# Substitutions in a minibinder against a Trichosporonaceae thioredoxin domain

A loop phenylalanine is the most distinctive residue of this site on a thioredoxin domain-containing protein from Trichosporonaceae. Around it lie further loops, strand residues and a helix bearing both nonpolar and charged side chains. All structures and binding outcomes here are computational predictions, and none comes from an assay.

Target sequence: MSFLVRALPTRTLAFARTTPRVVPFAMAARSLQTAAQAKAGDKIPSIPVKVDAMDKRVDFSSLPGKNIIVTVPGAFTPTCSSQVPGFIADVDKFKAKGVDGIYVVSVNDLFVVNAWKKAMHAPESMKFVADDQCELTHALGTVLDVTAGLGGLRCKRTVIVIQDGKIVDIVVEGDSSKSIDTTADNILAKL

Starting 65-residue minibinder: GRREEIERELVRLYRENKDELSADNLASVISREARARGFNMDQILEFFEFLAKQLGFKGRSFFAY

The binder meets this phenylalanine, Phe76, and its surroundings with its second and third helices and its C-terminal loop. Each variant is built on and compared with the template, the best design up to that point. Substituted residues always belong to the binder.

## 1. Position 24

This variant has glutamate in place of Asp24. The aspartate, in helix 2, lies against target Gly74, Ala75 and Thr77, hydrogen-bonds to Asn108 and the Ala75 backbone, and forms a salt bridge with Arg154.

In silico, affinity declines sharply relative to the template, and the binder cannot be placed reliably. Since the charge is unchanged, the extra methylene probably carries the carboxylate past the point where it can engage both Asn108 and Arg154.

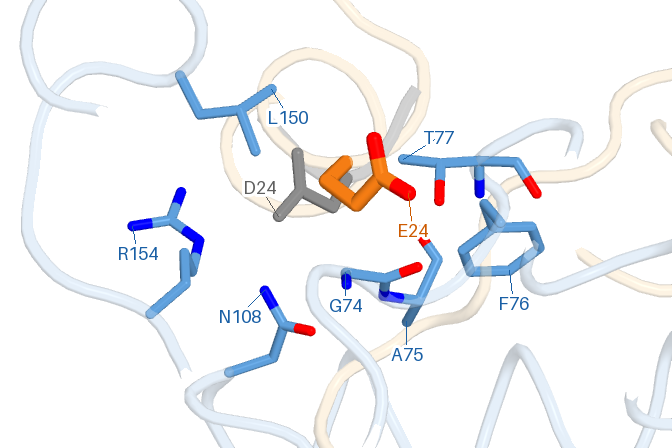
Glutamate (orange) in place of Asp24 (gray), overlaid on the template's pose, with target residues including Ala75, Asn108 and Arg154 in blue. Only one of the repeated predictions is pictured each time, with dashes for its possible hydrogen bonds; some don't hold up in repeat predictions, and the text doesn't count them.

## 2. Positions 27 and 62

Here the binder has threonine in place of Ala27 and tyrosine in place of Phe62. Ala27, in helix 2, rests on target Phe76 and Val112, while Phe62, in the C-terminal loop, covers target Gly149 and Leu150.

The pair is predicted to hurt binding severely, and no dependable complex emerges. Each substitution adds bulk and a hydroxyl to a nonpolar contact, so either could be responsible.

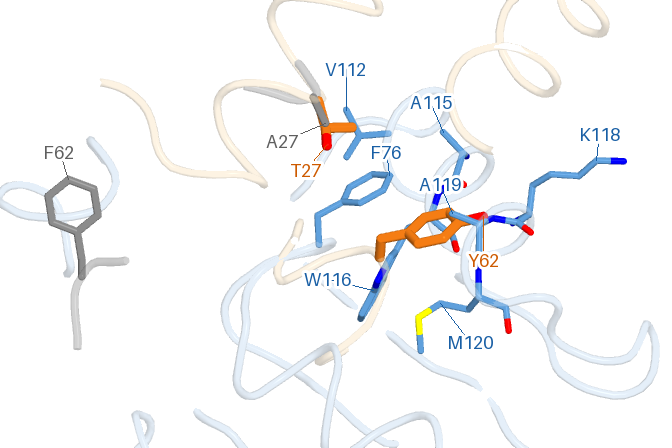
Threonine in place of Ala27 and tyrosine in place of Phe62, overlaid on the template's pose, with target residues including Phe76, Val112 and Ala115.

## 3. Position 64

The substitution is tryptophan in place of Ala64, a loop residue whose backbone hydrogen-bonds to target Thr79.

Computed affinity is lower than the template's. The tryptophan makes no lasting contact, and binder Ala23 loses touch with target Thr77. The likely cost is giving up the Thr79 hydrogen bonds with nothing in return.

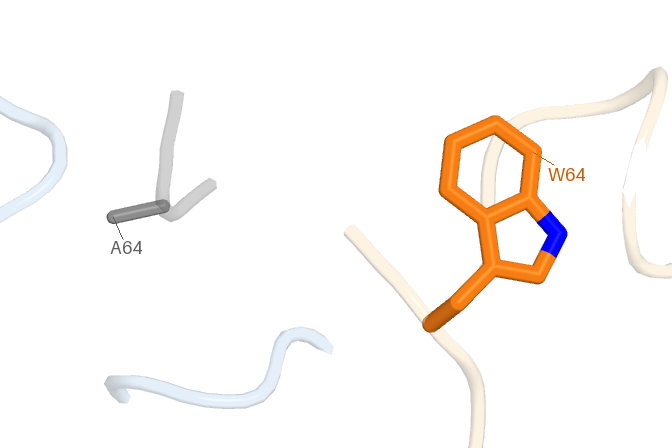
Tryptophan in place of Ala64, with the old binder overlaid on the new pose and no target residue near enough to draw.

## 4. Position 22

This variant carries asparagine in place of Ser22, which sits just before helix 2 and only grazes target Leu150.

It is predicted to be a far weaker binder than the template, with no trustworthy docked arrangement. So faint a contact does not explain the loss. The serine may instead cap the helix and help position binder Asp24.

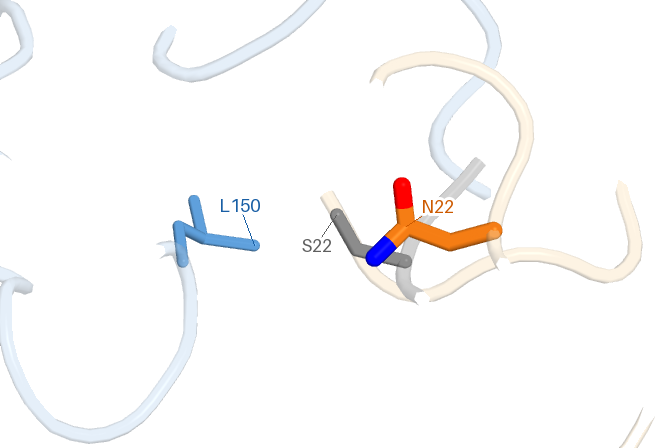
Asparagine in place of Ser22, overlaid on the template's pose beside target Leu150.

## 5. Position 35

The binder has lysine in place of Arg35, a helix 2 residue that lies against target Phe111.

Modelled affinity falls far below the template's, and the binder's placement becomes uncertain. Positive charge alone is evidently insufficient. Arginine's flat guanidinium group may suit the aromatic ring, and nearby target Asp109, better than an amine does.

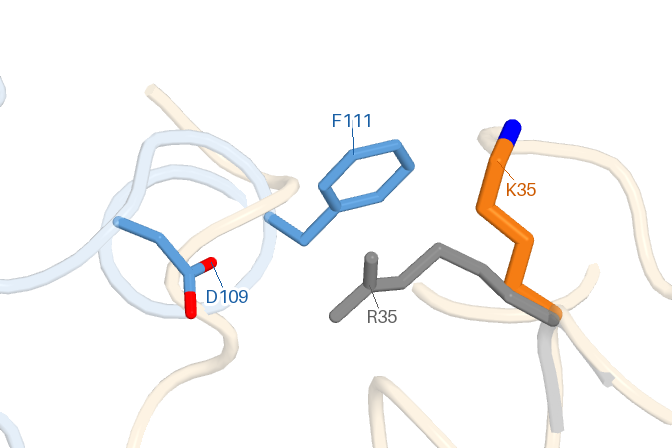
Lysine in place of Arg35, overlaid on the template's pose with target Asp109 and Phe111.

## 6. Positions 41 and 64

This variant combines phenylalanine in place of Met41 with serine in place of Ala64. Met41, in helix 3, touches target Leu110, Phe111 and Asn114, and Ala64 bonds to target Thr79.

The combination is expected to hurt binding. Phe41 no longer reaches Leu110, Ser64 retains only part of the bonding to Thr79, and binder Leu45 loses target Lys118. A rigid ring may fit this surface less closely than flexible methionine, although the two effects cannot be separated.

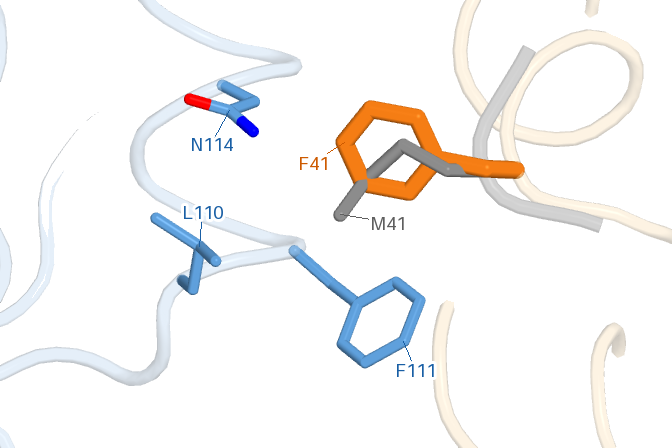
Phenylalanine in place of Met41, with target Leu110, Phe111 and Asn114.

## 7. Positions 35 and 61

The substitutions are leucine in place of Arg35, which contacts target Phe111, and threonine in place of Ser61, a loop residue with no consistent partner.

Predicted affinity is much lower than the template's, and no credible binding mode is found. Together with the lysine variant, this suggests that neither charge nor nonpolar bulk alone replaces arginine, though Thr61 may contribute.

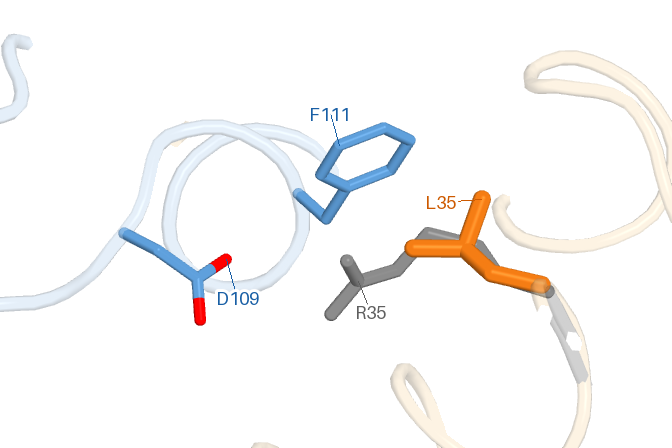
Leucine in place of Arg35, overlaid on the template's pose with target Asp109 and Phe111.

## 8. Positions 25 and 64

Here there is leucine in place of Asn25 and glutamine in place of Ala64. Asn25, in helix 2, hydrogen-bonds to target Arg154 and the backbone of Leu150, while Ala64 holds target Thr79.

The variant is modelled as a weaker binder than the template. The binder shifts, Leu25 merely brushes Leu150 and Arg154, and Gln64 finds no stable contact. Hydrogen bonds vanish at both positions, and either loss could account for the decline.

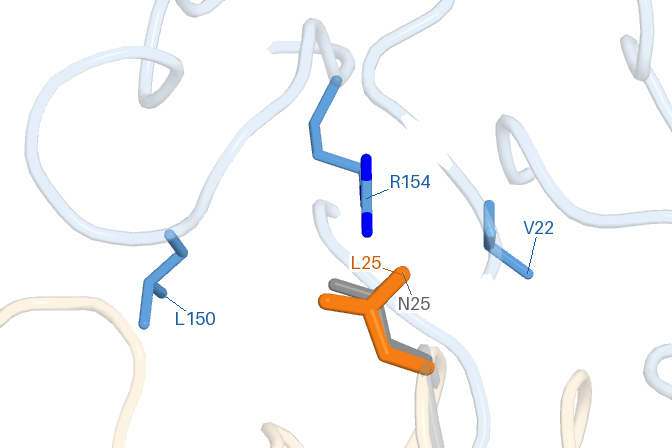
Leucine in place of Asn25, with the old binder overlaid on the new pose and target Val22, Leu150 and Arg154.

## 9. Positions 28 and 58

This variant has threonine in place of Ser28 and proline in place of Lys58. Ser28, in helix 2, lightly touches target Asp109 and Val112, and Lys58, in the C-terminal loop, has no regular contact.

In silico, affinity improves over the template. Thr28 remains a marginal contact, while Pro58 rests on target Phe76. Binder Ser61 now meets target Pro78, and binder Phe63 meets target Gly149 and Leu150. Proline may stiffen the loop while offering a nonpolar ring to Phe76, but its effect is not isolated. Both substitutions enter the template.

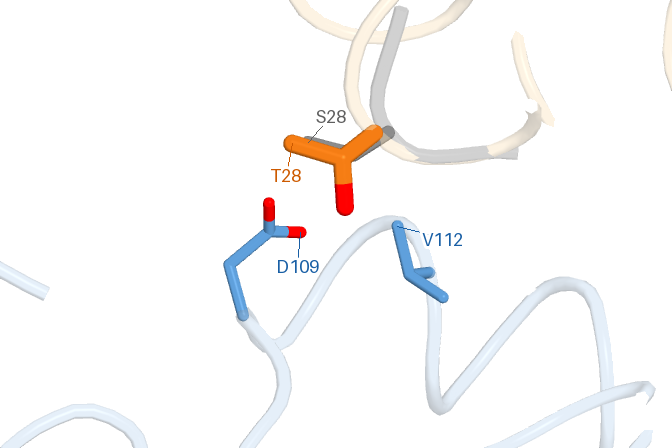
Threonine in place of Ser28, with target Asp109 and Val112.

## 10. Positions 48 and 58

The binder carries tyrosine in place of Phe48 and alanine in place of Pro58. In the template, Phe48 of helix 3 sits against target Ala115, and Pro58 against target Phe76.

The pair is predicted to hurt binding greatly, leaving the complex poorly defined. A hydroxyl in a nonpolar contact and a more flexible loop are both plausible causes.

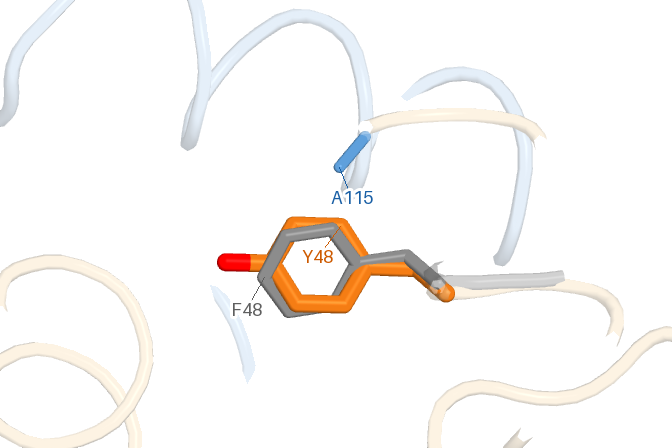
Tyrosine in place of Phe48, overlaid on the template's pose with target Ala115.

## 11. Position 45

The substitution is valine in place of Leu45, a helix 3 residue touching target Asn114, Ala115 and Lys118.

Computed affinity is higher than the template's. Valine keeps the same partners, and binder Ser31 gains a hydrogen bond to target Asp109. The shorter side chain may let the binder settle closer to the target helix. Val45 is carried forward.

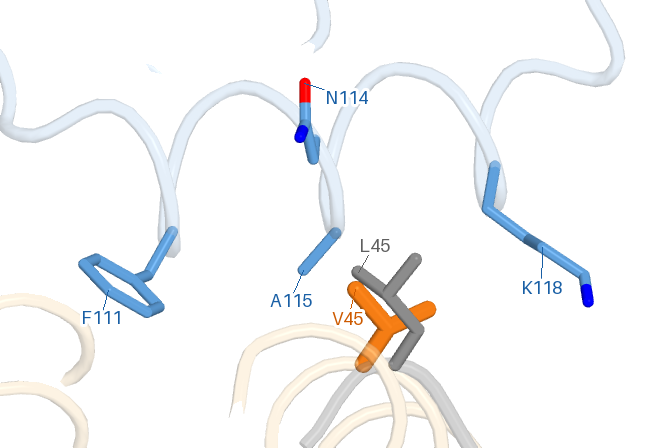
Valine in place of Leu45, with target Phe111, Asn114, Ala115 and Lys118.

## 12. Positions 49 and 64

This variant has aspartate in place of Glu49 and arginine in place of Ala64. Glu49, in helix 3, forms a salt bridge with target Lys118, and the Ala64 backbone bonds to target Thr79.

Predicted binding is about the same as the template's. Asp49 preserves the salt bridge, perhaps because lysine is flexible enough to follow it. Arg64 gives up Thr79 but pairs with target Asp175 and touches Ser177, apparently an even exchange. The template is unchanged.

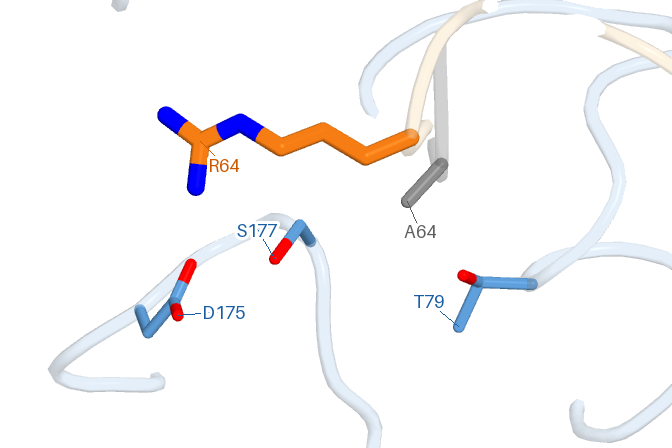
Arginine in place of Ala64, with target Thr79, Asp175 and Ser177.

## 13. Positions 44 and 45

Helix 3 receives lysine in place of Ile44 and proline in place of Val45. Ile44 contacts target Phe111, and Val45 contacts target Asn114, Ala115 and Lys118.

Modelled affinity drops steeply, and the binder has no reliable position. Lysine brings charge to a nonpolar contact and proline tends to break a helix, so either could suffice.

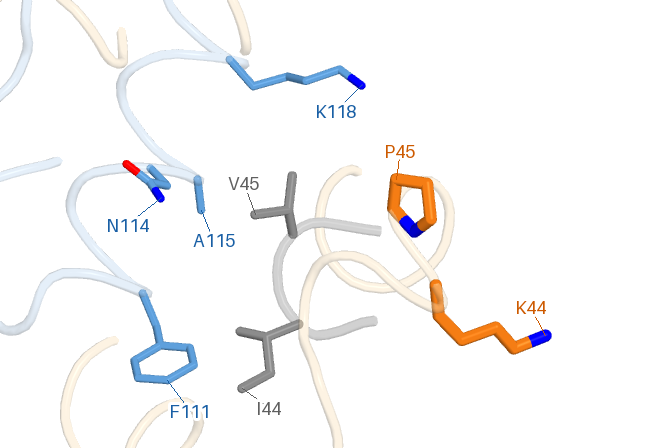
Lysine in place of Ile44 and proline in place of Val45, overlaid on the template's pose with target Phe111, Asn114, Ala115 and Lys118.

## 14. Positions 46 and 52

Here helix 3 has aspartate in place of Glu46 and valine in place of Ala52. Neither original residue has a persistent target contact in the current template.

The pair is expected to help binding. The binder shifts, and its Asn25 gains a hydrogen bond to the backbone of target Gly149. Asp46 skims target Lys118, and Val52 skims target Phe76 and Ala119. These light contacts explain little, so the benefit may come from the repositioning. Both substitutions join the template.

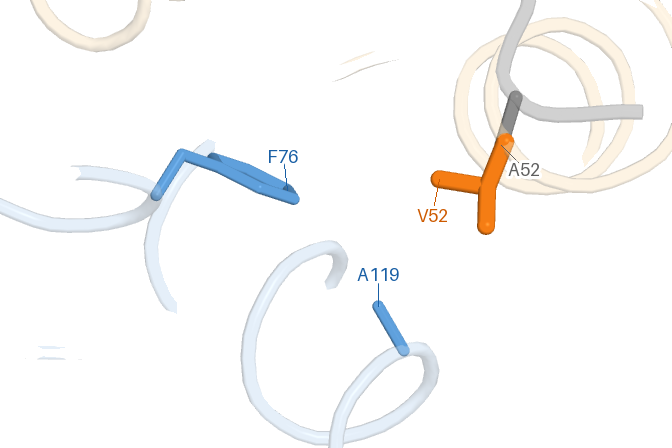
Valine in place of Ala52, with target Phe76 and Ala119.

## 15. Positions 49 and 64

The updated template receives aspartate in place of Glu49 and arginine in place of Ala64. The original residues still engage target Lys118 and Thr79, respectively.

Computed affinity is on par with the template's. Asp49 keeps its salt bridge, and Arg64 trades Thr79 for a salt bridge with target Asp175 and a hydrogen bond to Ser177. Binder Phe63 loses target Gly149. Gains and losses seem to cancel, and neither substitution is retained.

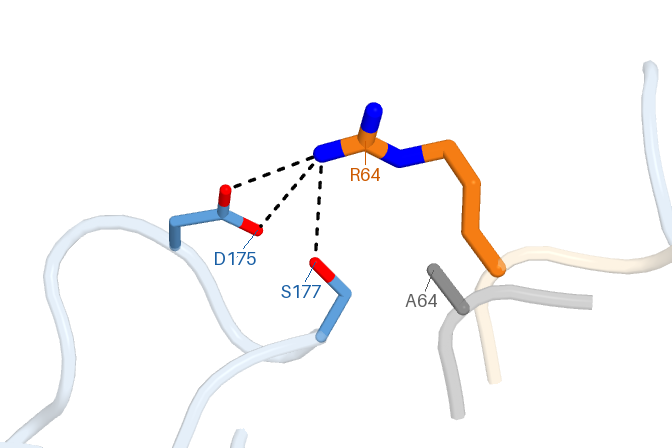
Arginine in place of Ala64, with target Asp175 and Ser177.

## The best design and what the site favors

Variant 14 is the best design overall, differing from the start by Thr28, Val45, Asp46, Val52 and Pro58. It is predicted to bind far better than the starting design, through a confidently modelled interface.

Final sequence: GRREEIERELVRLYRENKDELSADNLATVISREARARGFNMDQIVDFFEFLVKQLGFPGRSFFAY

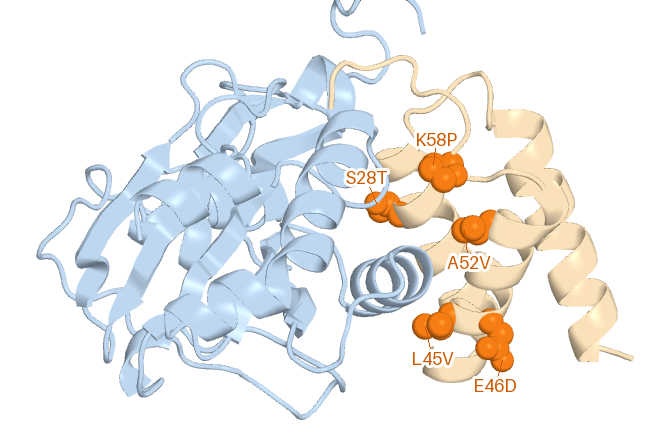
The final complex, with the target pale blue, the binder pale orange and side chains that differ from the start as orange spheres.

The predictions favor nonpolar cover for the target's two interface phenylalanines. Binder Ala23, Ala27, Phe57 and Pro58 surround Phe76, while Met41, Ile44 and the side chain of Arg35 meet Phe111. Along the target helix, compact Val45 is preferred to leucine, and Phe48 rests on Ala115. Binder Tyr65, never varied, spans target residues including Pro73, Leu144 and Ser177.

The favored polar groups are specific: aspartate at binder position 24 for target Asn108 and Arg154, and arginine at 35, which in the final model pairs with target Asp109. Serine is preferred at 22, and Asn25 supplies a hydrogen bond to the target backbone. Position 49 appears to accept either acid opposite target Lys118, and position 64 seems to need a polar link, through its backbone to target Thr79 or through arginine to Asp175.

The predictions argue against even conservative changes at binder positions 22, 24 and 35, and against tryptophan at 64. Less certainly, because these come from paired substitutions, they disfavor hydroxyls at 27, 48 and 62, an aromatic ring at 41, charge at 44 and proline within helix 3.